Designing a nanobody against a DUF5610 domain-containing protein

The target is a DUF5610 domain-containing protein from unclassified Chlamydiota: MTDGVRGSGPIHPDDKKMYEQEYKQGANLFQKALRQYQKSDNTFQQAEFKDVMHRALGVMNDSAQGLIRKDLEAKNQQIQKDFDTFQQFPEDPDTIKQLNKDLDDARHSLGG

The starting nanobody, numbered sequentially along its chain: EVQLVESGGGLVQAGGSLRLSCVASGIDSSTRFLAWYRQPPGNERDWVATILPGIPDLADSVKGRFTVSRDNAKNTLYLQMNSLEPEDTATYYCWDFRKRIWGQGTLVTVSS

The predicted pose of the binder on its target:
Amino acid sequence: MTDGVRGSGPIHPDDKKMYEQEYKQGANLFQKALRQYQKSDNTFQQAEFKDVMHRALGVMNDSAQGLIRKDLEAKNQQIQKDFDTFQQFPEDPDTIKQLNKDLDDARHSLGG
Amino acid sequence: EVQLVESGGGLVQAGGSLRLSCVASGIDSSTRFLAWYRQPPGNERDWVATILPGIPDLADSVKGRFTVSRDNAKNTLYLQMNSLEPEDTATYYCWDFRKRIWGQGTLVTVSS
């Protein structure tokens, strides 16, 4: 029973809790890095904070897949699109505002 | 192949301090996502702290008392625990998000 096809059975309760916590951690780290990017005028630090945002979104993607939550995957795809726009136009305040809204929406969709 | 080894736990009086270390080894150790969790006796594992370069995140219950940091050259994650309380008694574990592995744990006992 527990040896069934991976990815096609119910999520183990312990794995669900871990993925949910990791999704929250990813969203928090992304937004913290975005805030630090906004405060920084050092291009080296800004590049580092963009890398943190990239990695944090990776955590969110892995977590949404582990939860088998297509709604969260859709939220993450929207974040990815708006992150791409931000990276092309990082000084446009509307790109930053949209990203923050996306992260808040993702957090609300998770239920926390 | 990939291993996480926690150390630094022990018996300490309330109000005291400890510094925990988690040494990551293996092929991809330099880019790891690592977090601290803890498991109080008879309870579930709870998230404590996560860090990406320059961006820490900590559980509310430990903010202001614990600090998380990372030395990338040594592939070591640290948890500085100050103002320890008996409620901090737990086995502390290092967790690798990508490999989804735990370390062996290090026991922290805080006596009144």

All structures and binding outcomes here are computed, and none has been checked by experiment.

Q: The first variant is p.Phe33Tyr/p.Ala35Ile/p.Phe97Ile. Binder Phe33 (CDR1) rests on target Arg55 and Val59, Ala35 (CDR1) grazes target Gln25, and Phe97 (CDR3) meets target Glu22, Gln25 and Val59. It is predicted to bind about as well as the start: true or false?

A: False; it is predicted to bind far worse. No reliable pose emerges, so the cause is unclear. The start remains the working design, the parent of each variant until something beats it.

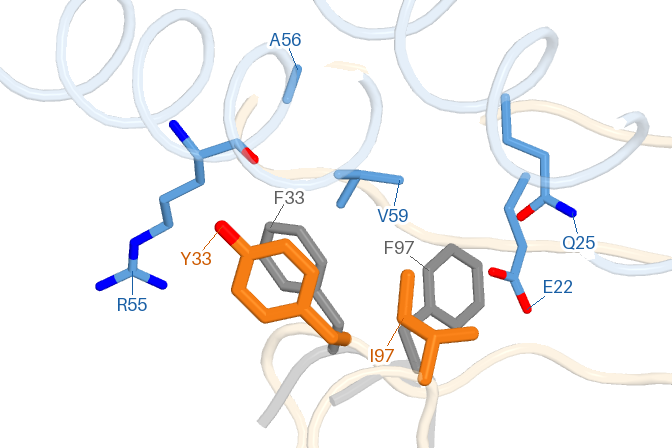
Mutations p.Phe33Tyr/p.Phe97Ile overlaid on the earlier pose near target Glu22, Arg55 and Val59, with old side chains gray, new ones orange and target residues blue. In every panel, a dashed line is a polar contact in that particular model; the description keeps to bonds found in a majority of the models.

Q: Binder Arg100 (CDR3) lies against target Tyr19 and forms a salt bridge with Glu22. How does p.Phe33Glu/p.Ala35Glu/p.Arg100Asn, which also revisits both CDR1 positions, fare in prediction?

A: Far worse, with no dependable pose. Removing a positive charge and adding negative ones near target Glu22 may be unfavorable.

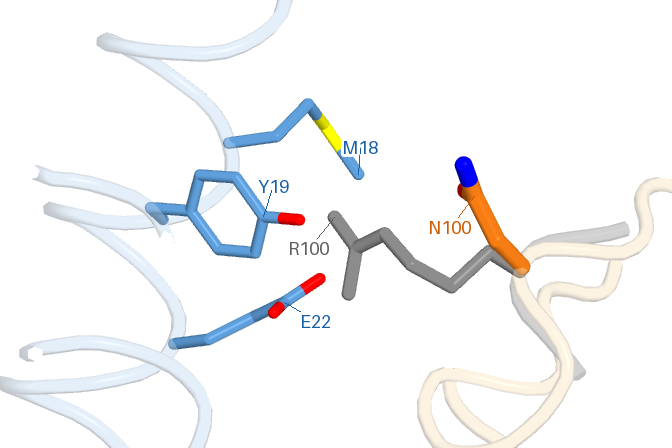
Mutation p.Arg100Asn overlaid on the earlier pose near target Tyr19 and Glu22.

Q: In CDR2, binder Leu52 touches target Leu29 and Val52, while Ile55 nestles among target Leu29, Lys32, Ala33, Gln36, Phe49 and Val52. Is p.Ala35Val/p.Leu52Tyr/p.Ile55Phe predicted to outperform the working design?

A: No, it underperforms. Phe55 keeps the same neighbors and Tyr52 adds a hydrogen bond to target Arg55, but the binder shifts and its framework Tyr37 loses a hydrogen bond to target Gln25. The rings may be too bulky.

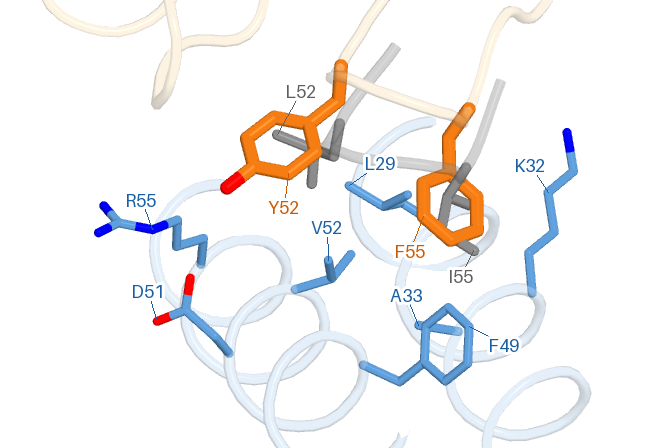
Mutations p.Leu52Tyr/p.Ile55Phe near target Leu29, Phe49 and Arg55.

Q: Binder Trp95 (CDR3) leans on target Met18 and hydrogen-bonds to Glu22. True or false: p.Ile55Leu/p.Trp95Tyr/p.Arg100Leu strengthens predicted binding.

A: False; it becomes far weaker, and the pose is uncertain. Disturbing two partners of target Glu22 is a plausible cause.

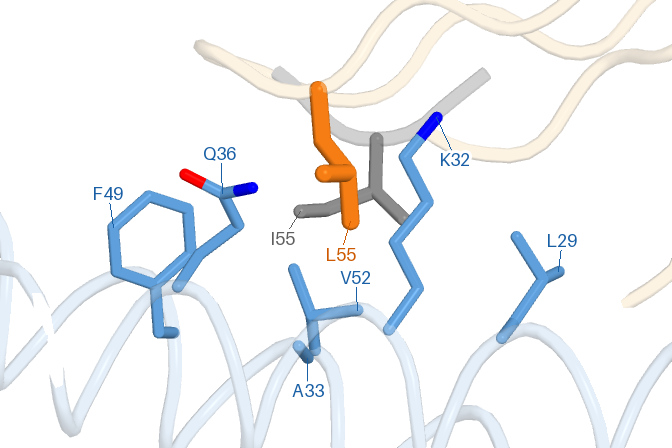
Mutation p.Ile55Leu among target Leu29, Ala33, Phe49 and Val52.

Q: Binder Asp57 (CDR2) touches target Leu29, hydrogen-bonds to Asn28 and pairs with Lys32. What does p.Phe33Arg/p.Ile55Leu/p.Asp57Asn do to predicted binding?

A: It weakens it greatly, leaving no trustworthy pose. Asparagine cannot form the salt bridge, and Arg33 might repel target Arg55.

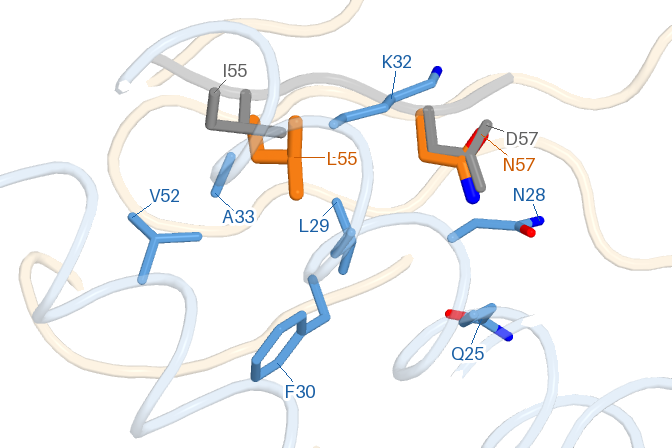
Mutations p.Ile55Leu/p.Asp57Asn overlaid on the earlier pose near target Asn28, Leu29 and Lys32.

Q: Binder Pro56 (CDR2) holds target Lys32 through a backbone hydrogen bond. The claim is that p.Phe33Trp/p.Pro56Arg matches the working design in predicted binding. Does it hold?

A: No; the variant is far worse. The backbone bond survives, and Trp33 lies on target Leu29, Ala56 and Val59. However, the binder moves, and its Ile55 leaves target Gln36 and Phe49, perhaps displaced by the larger side chains.

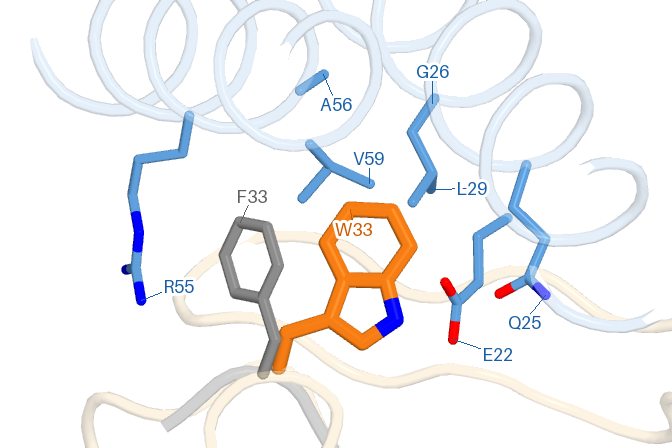
Mutation p.Phe33Trp near target Leu29, Ala56 and Val59.

Q: Binder Phe33 and Phe97 both touch target Val59, and Phe97 also lies against Glu22. How does p.Phe33Leu/p.Phe97His compare in prediction?

A: It fares better and becomes the working design. Both new residues still touch target Val59, and His97 hydrogen-bonds to target Glu22 and Asp62. Binder Thr31 and Leu52 now reach target Arg55. A polar ring probably suits the acidic neighbors, though neither mutation is tried alone.

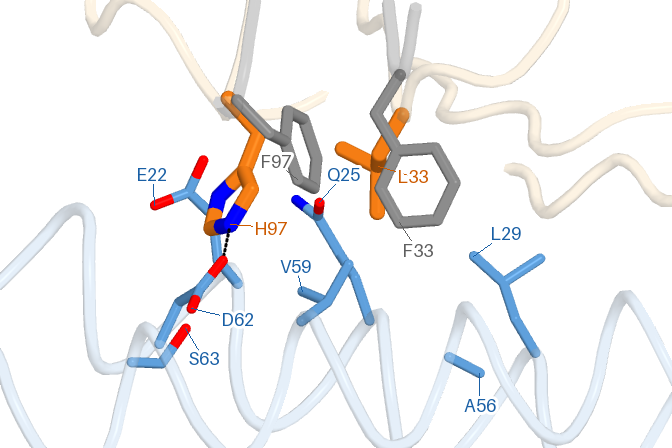
Mutations p.Phe33Leu/p.Phe97His near target Glu22, Val59 and Asp62.

Q: Binder Pro53 (CDR2) only brushes target Val52, Asp57 pairs with target Lys32, and Trp95 covers target Met18 and Glu22. Is p.Pro53Tyr/p.Asp57Gln/p.Trp95Arg expected to beat the working design?

A: No, it falls far short, without a settled pose. Giving up both a salt bridge and tryptophan's broad surface may explain this.

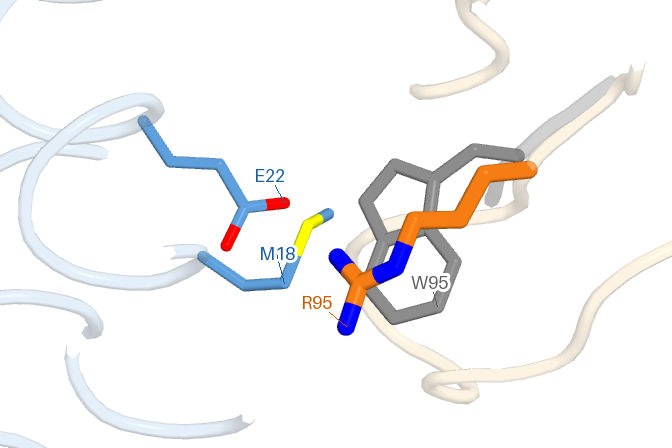
Mutation p.Trp95Arg overlaid on the earlier pose near target Met18 and Glu22.

Q: Binder Leu33 touches target Val59, Thr50 (CDR2) hydrogen-bonds to target Gln25, and Leu52 now spans target Leu29, Val52, Arg55 and Ala56. True or false: p.Leu33Val/p.Thr50Ala/p.Leu52Pro improves predicted binding.

A: False; it gets far weaker. The pose shifts, Ala50 makes no lasting contact, and Pro52 retains only target Leu29. Val33 also reaches that residue, but the smaller side chains probably leave gaps.

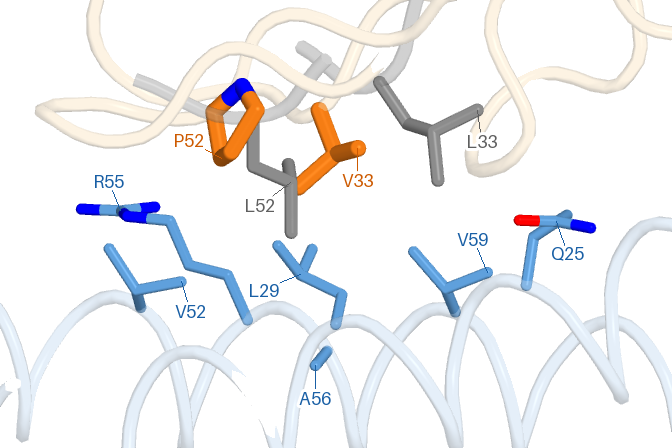
Mutations p.Leu33Val/p.Leu52Pro near target Leu29, Val52 and Val59.

Q: Binder Leu52 sits on a largely hydrophobic patch, while Trp95 and Arg100 grip target Glu22. What is the predicted effect of p.Leu52Asn/p.Trp95Tyr/p.Arg100Leu?

A: Binding weakens sharply, with no credible pose. These two CDR3 mutations again accompany a loss, though polar Asn52 could also contribute.

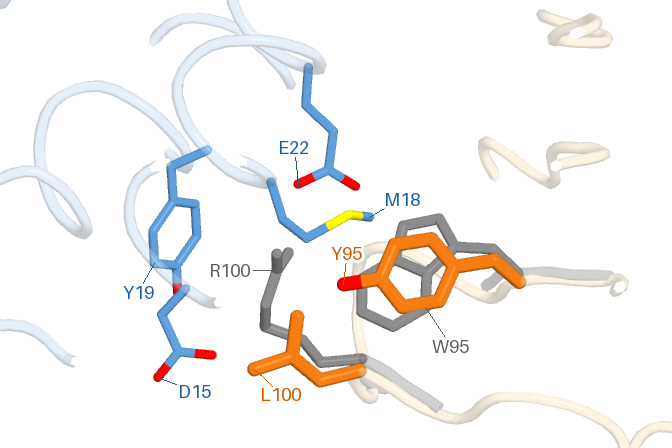
Mutations p.Trp95Tyr/p.Arg100Leu overlaid on the earlier pose near target Met18, Tyr19 and Glu22.

Q: Binder Thr50 bonds to target Gln25, and His97 to target Glu22 and Asp62. Is it true that p.Thr50Tyr/p.Leu52Val/p.His97Gln roughly equals the working design in predicted binding?

A: No, it is far worse. Tyr50 and Gln97 touch the target without those bonds, Val52 reaches only target Leu29, and binder Tyr37 loses its bond to target Gln25. Together these losses probably loosen the interface.

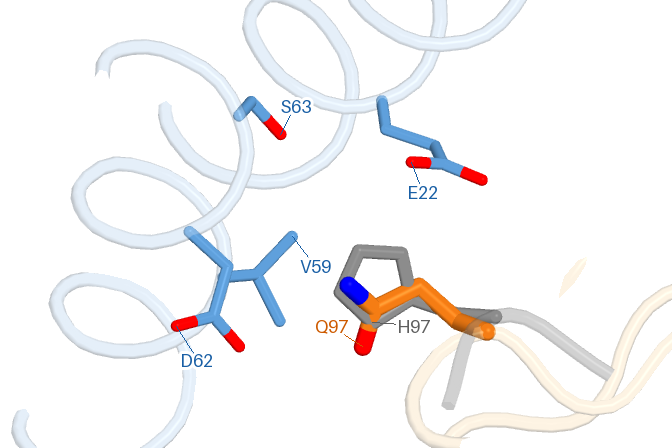
Mutation p.His97Gln near target Glu22, Val59 and Asp62.

Q: Binder Thr50, Leu52 and Asp57 contact target Gln25, Leu29 and Lys32, respectively. How is p.Thr50Ser/p.Leu52Phe/p.Asp57Pro predicted to fare?

A: Far worse, and its placement is unreliable. Proline removes the charge facing target Lys32 and may distort CDR2.

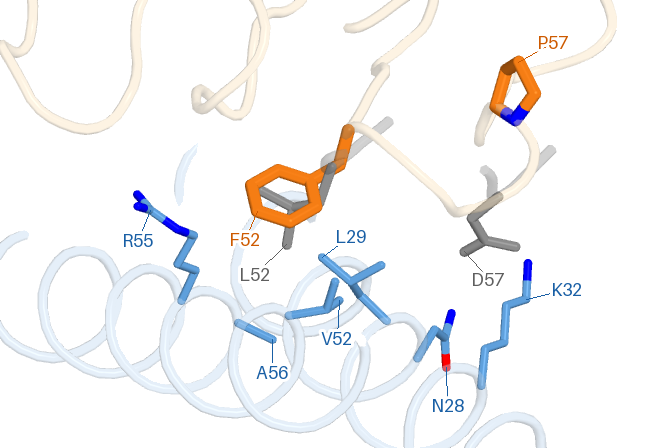
Mutations p.Leu52Phe/p.Asp57Pro near target Asn28, Lys32 and Val52.

Q: Does p.Thr50Val/p.His97Ser, which replaces binder residues bonded to target Gln25, Glu22 and Asp62, outperform the working design in prediction?

A: No, they perform alike, and the working design stays. Val50 rests on target Gln25 and Leu29, while Ser97 hardly reaches target Glu22. The lost hydrogen bonds therefore seem dispensable here, perhaps offset by valine, which keeps threonine's shape.

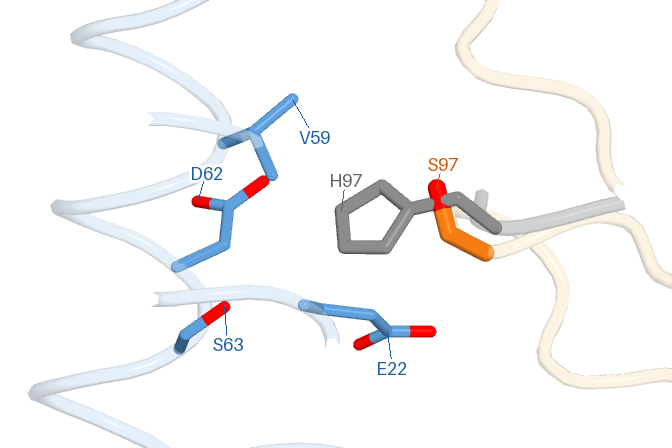
Mutation p.His97Ser near target Glu22 and Asp62.

Q: Binder Leu52 and Asp57 both touch target Leu29, and Asp57 also holds target Lys32. True or false: p.Leu52Asn/p.Asp57Leu strengthens predicted binding.

A: False; it is far weaker, with no clear pose. A polar group at a greasy patch and a greasy group beside a charge probably suit neither site.

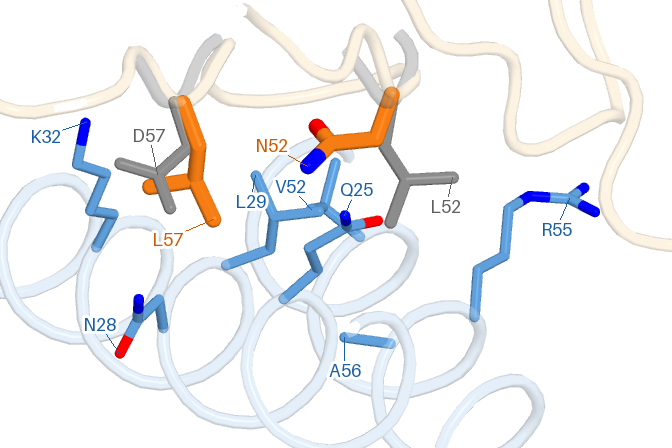
Mutations p.Leu52Asn/p.Asp57Leu overlaid on the earlier pose near target Leu29, Lys32 and Val52.

Q: Binder Pro56 bonds to target Lys32, and His97 bridges target Glu22 and Asp62. What does p.Pro56Phe/p.His97Lys do to predicted binding?

A: It weakens it greatly. Lysine might seem a natural partner for those acids, but no convincing pose emerges to explain the result.

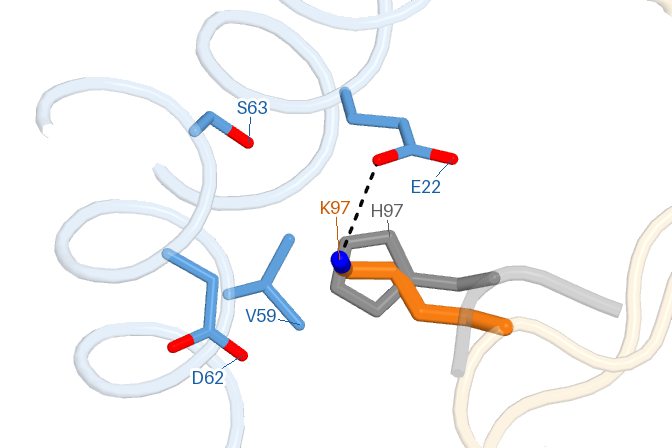
Mutation p.His97Lys near target Glu22 and Asp62.

Q: Binder Leu52 spans target Leu29 to Ala56 across the helical face, and Pro56 bonds to target Lys32. Predicted binding is about unchanged by p.Leu52Pro/p.Pro56Asn: true or false?

A: False; it is far worse. Pro52 keeps only target Leu29 and Val52, and Asn56 scarcely meets target Lys32. The binder shifts and its Thr50 loses the bond to target Gln25, suggesting that CDR2 no longer seats well.

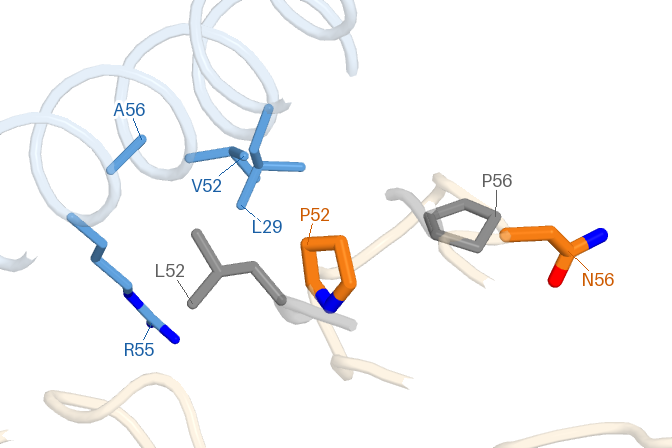
Mutations p.Leu52Pro/p.Pro56Asn near target Leu29, Val52 and Arg55.

Q: Binder Thr31 (CDR1) and Leu52 both press against target Arg55. How does p.Thr31Gln/p.Leu52Val fare in prediction?

A: Far worse. Gln31 only skims target Arg55, Val52 keeps just target Leu29, and in the shifted pose binder Asp57 loses its bond to target Asn28. Valine is probably too short for this site.

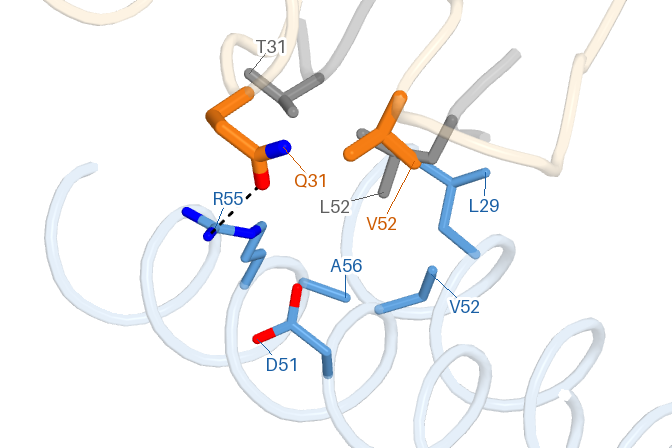
Mutations p.Thr31Gln/p.Leu52Val near target Leu29 and Arg55.

Q: Binder Thr31 touches target Arg55, Pro53 grazes target Val52, and Pro56 bonds to target Lys32. Is p.Thr31Ser/p.Pro53Leu/p.Pro56Thr predicted to outperform the working design?

A: Yes, and it becomes the working design. Leu53 lies against target Asp51, Val52 and Arg55, Thr56 preserves the backbone bond, and Ser31 makes little contact. Leucine's extra reach is the likeliest reason, although it is not isolated.

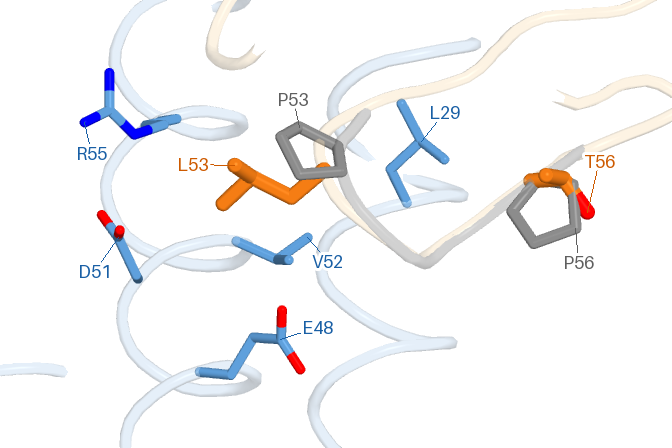
Mutations p.Pro53Leu/p.Pro56Thr near target Asp51, Val52 and Arg55.

The best design carries p.Thr31Ser/p.Phe33Leu/p.Pro53Leu/p.Pro56Thr/p.Phe97His and is predicted to bind far better than the start, with a confidently modelled interface: EVQLVESGGGLVQAGGSLRLSCVASGIDSSSRLLAWYRQPPGNERDWVATILLGITDLADSVKGRFTVSRDNAKNTLYLQMNSLEPEDTATYYCWDHRKRIWGQGTLVTVSS

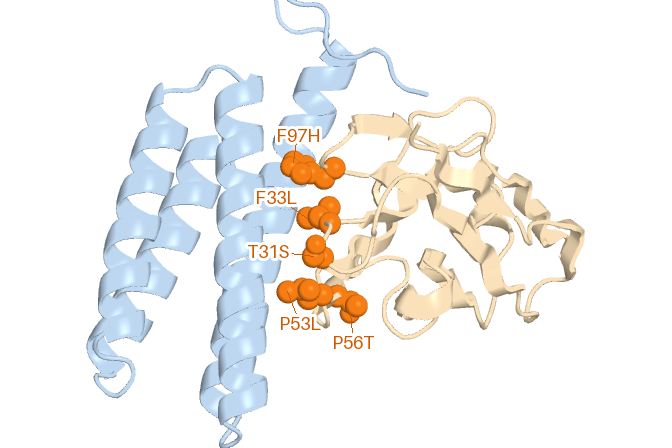
The whole final complex, with the target pale blue, the binder pale orange and side chains that differ from the start as orange spheres.

The predictions favor aliphatic side chains on the target's helical patch around Leu29, Phe49, Val52 and Val59: binder Leu33, Leu52, Leu53 and Ile55. They also favor complementary partners for the polar residues nearby. Binder Asp57 serves target Asn28 and Lys32, Trp95 and Arg100 serve target Glu22, and framework Glu44 pairs with target Lys17. Framework Tyr37, Trp47 and Trp102 cover target Met18, Gln21 and Gln25.

There is some latitude at binder position 50 (threonine or valine), 97 (histidine or serine) and 56 (proline or threonine, keeping the backbone bond). The predictions argue against bulky replacements at 33 or 56 and against replacing Leu52, Ile55, Asp57, Trp95 or Arg100. Every variant doing so fares worse, though always with other mutations alongside.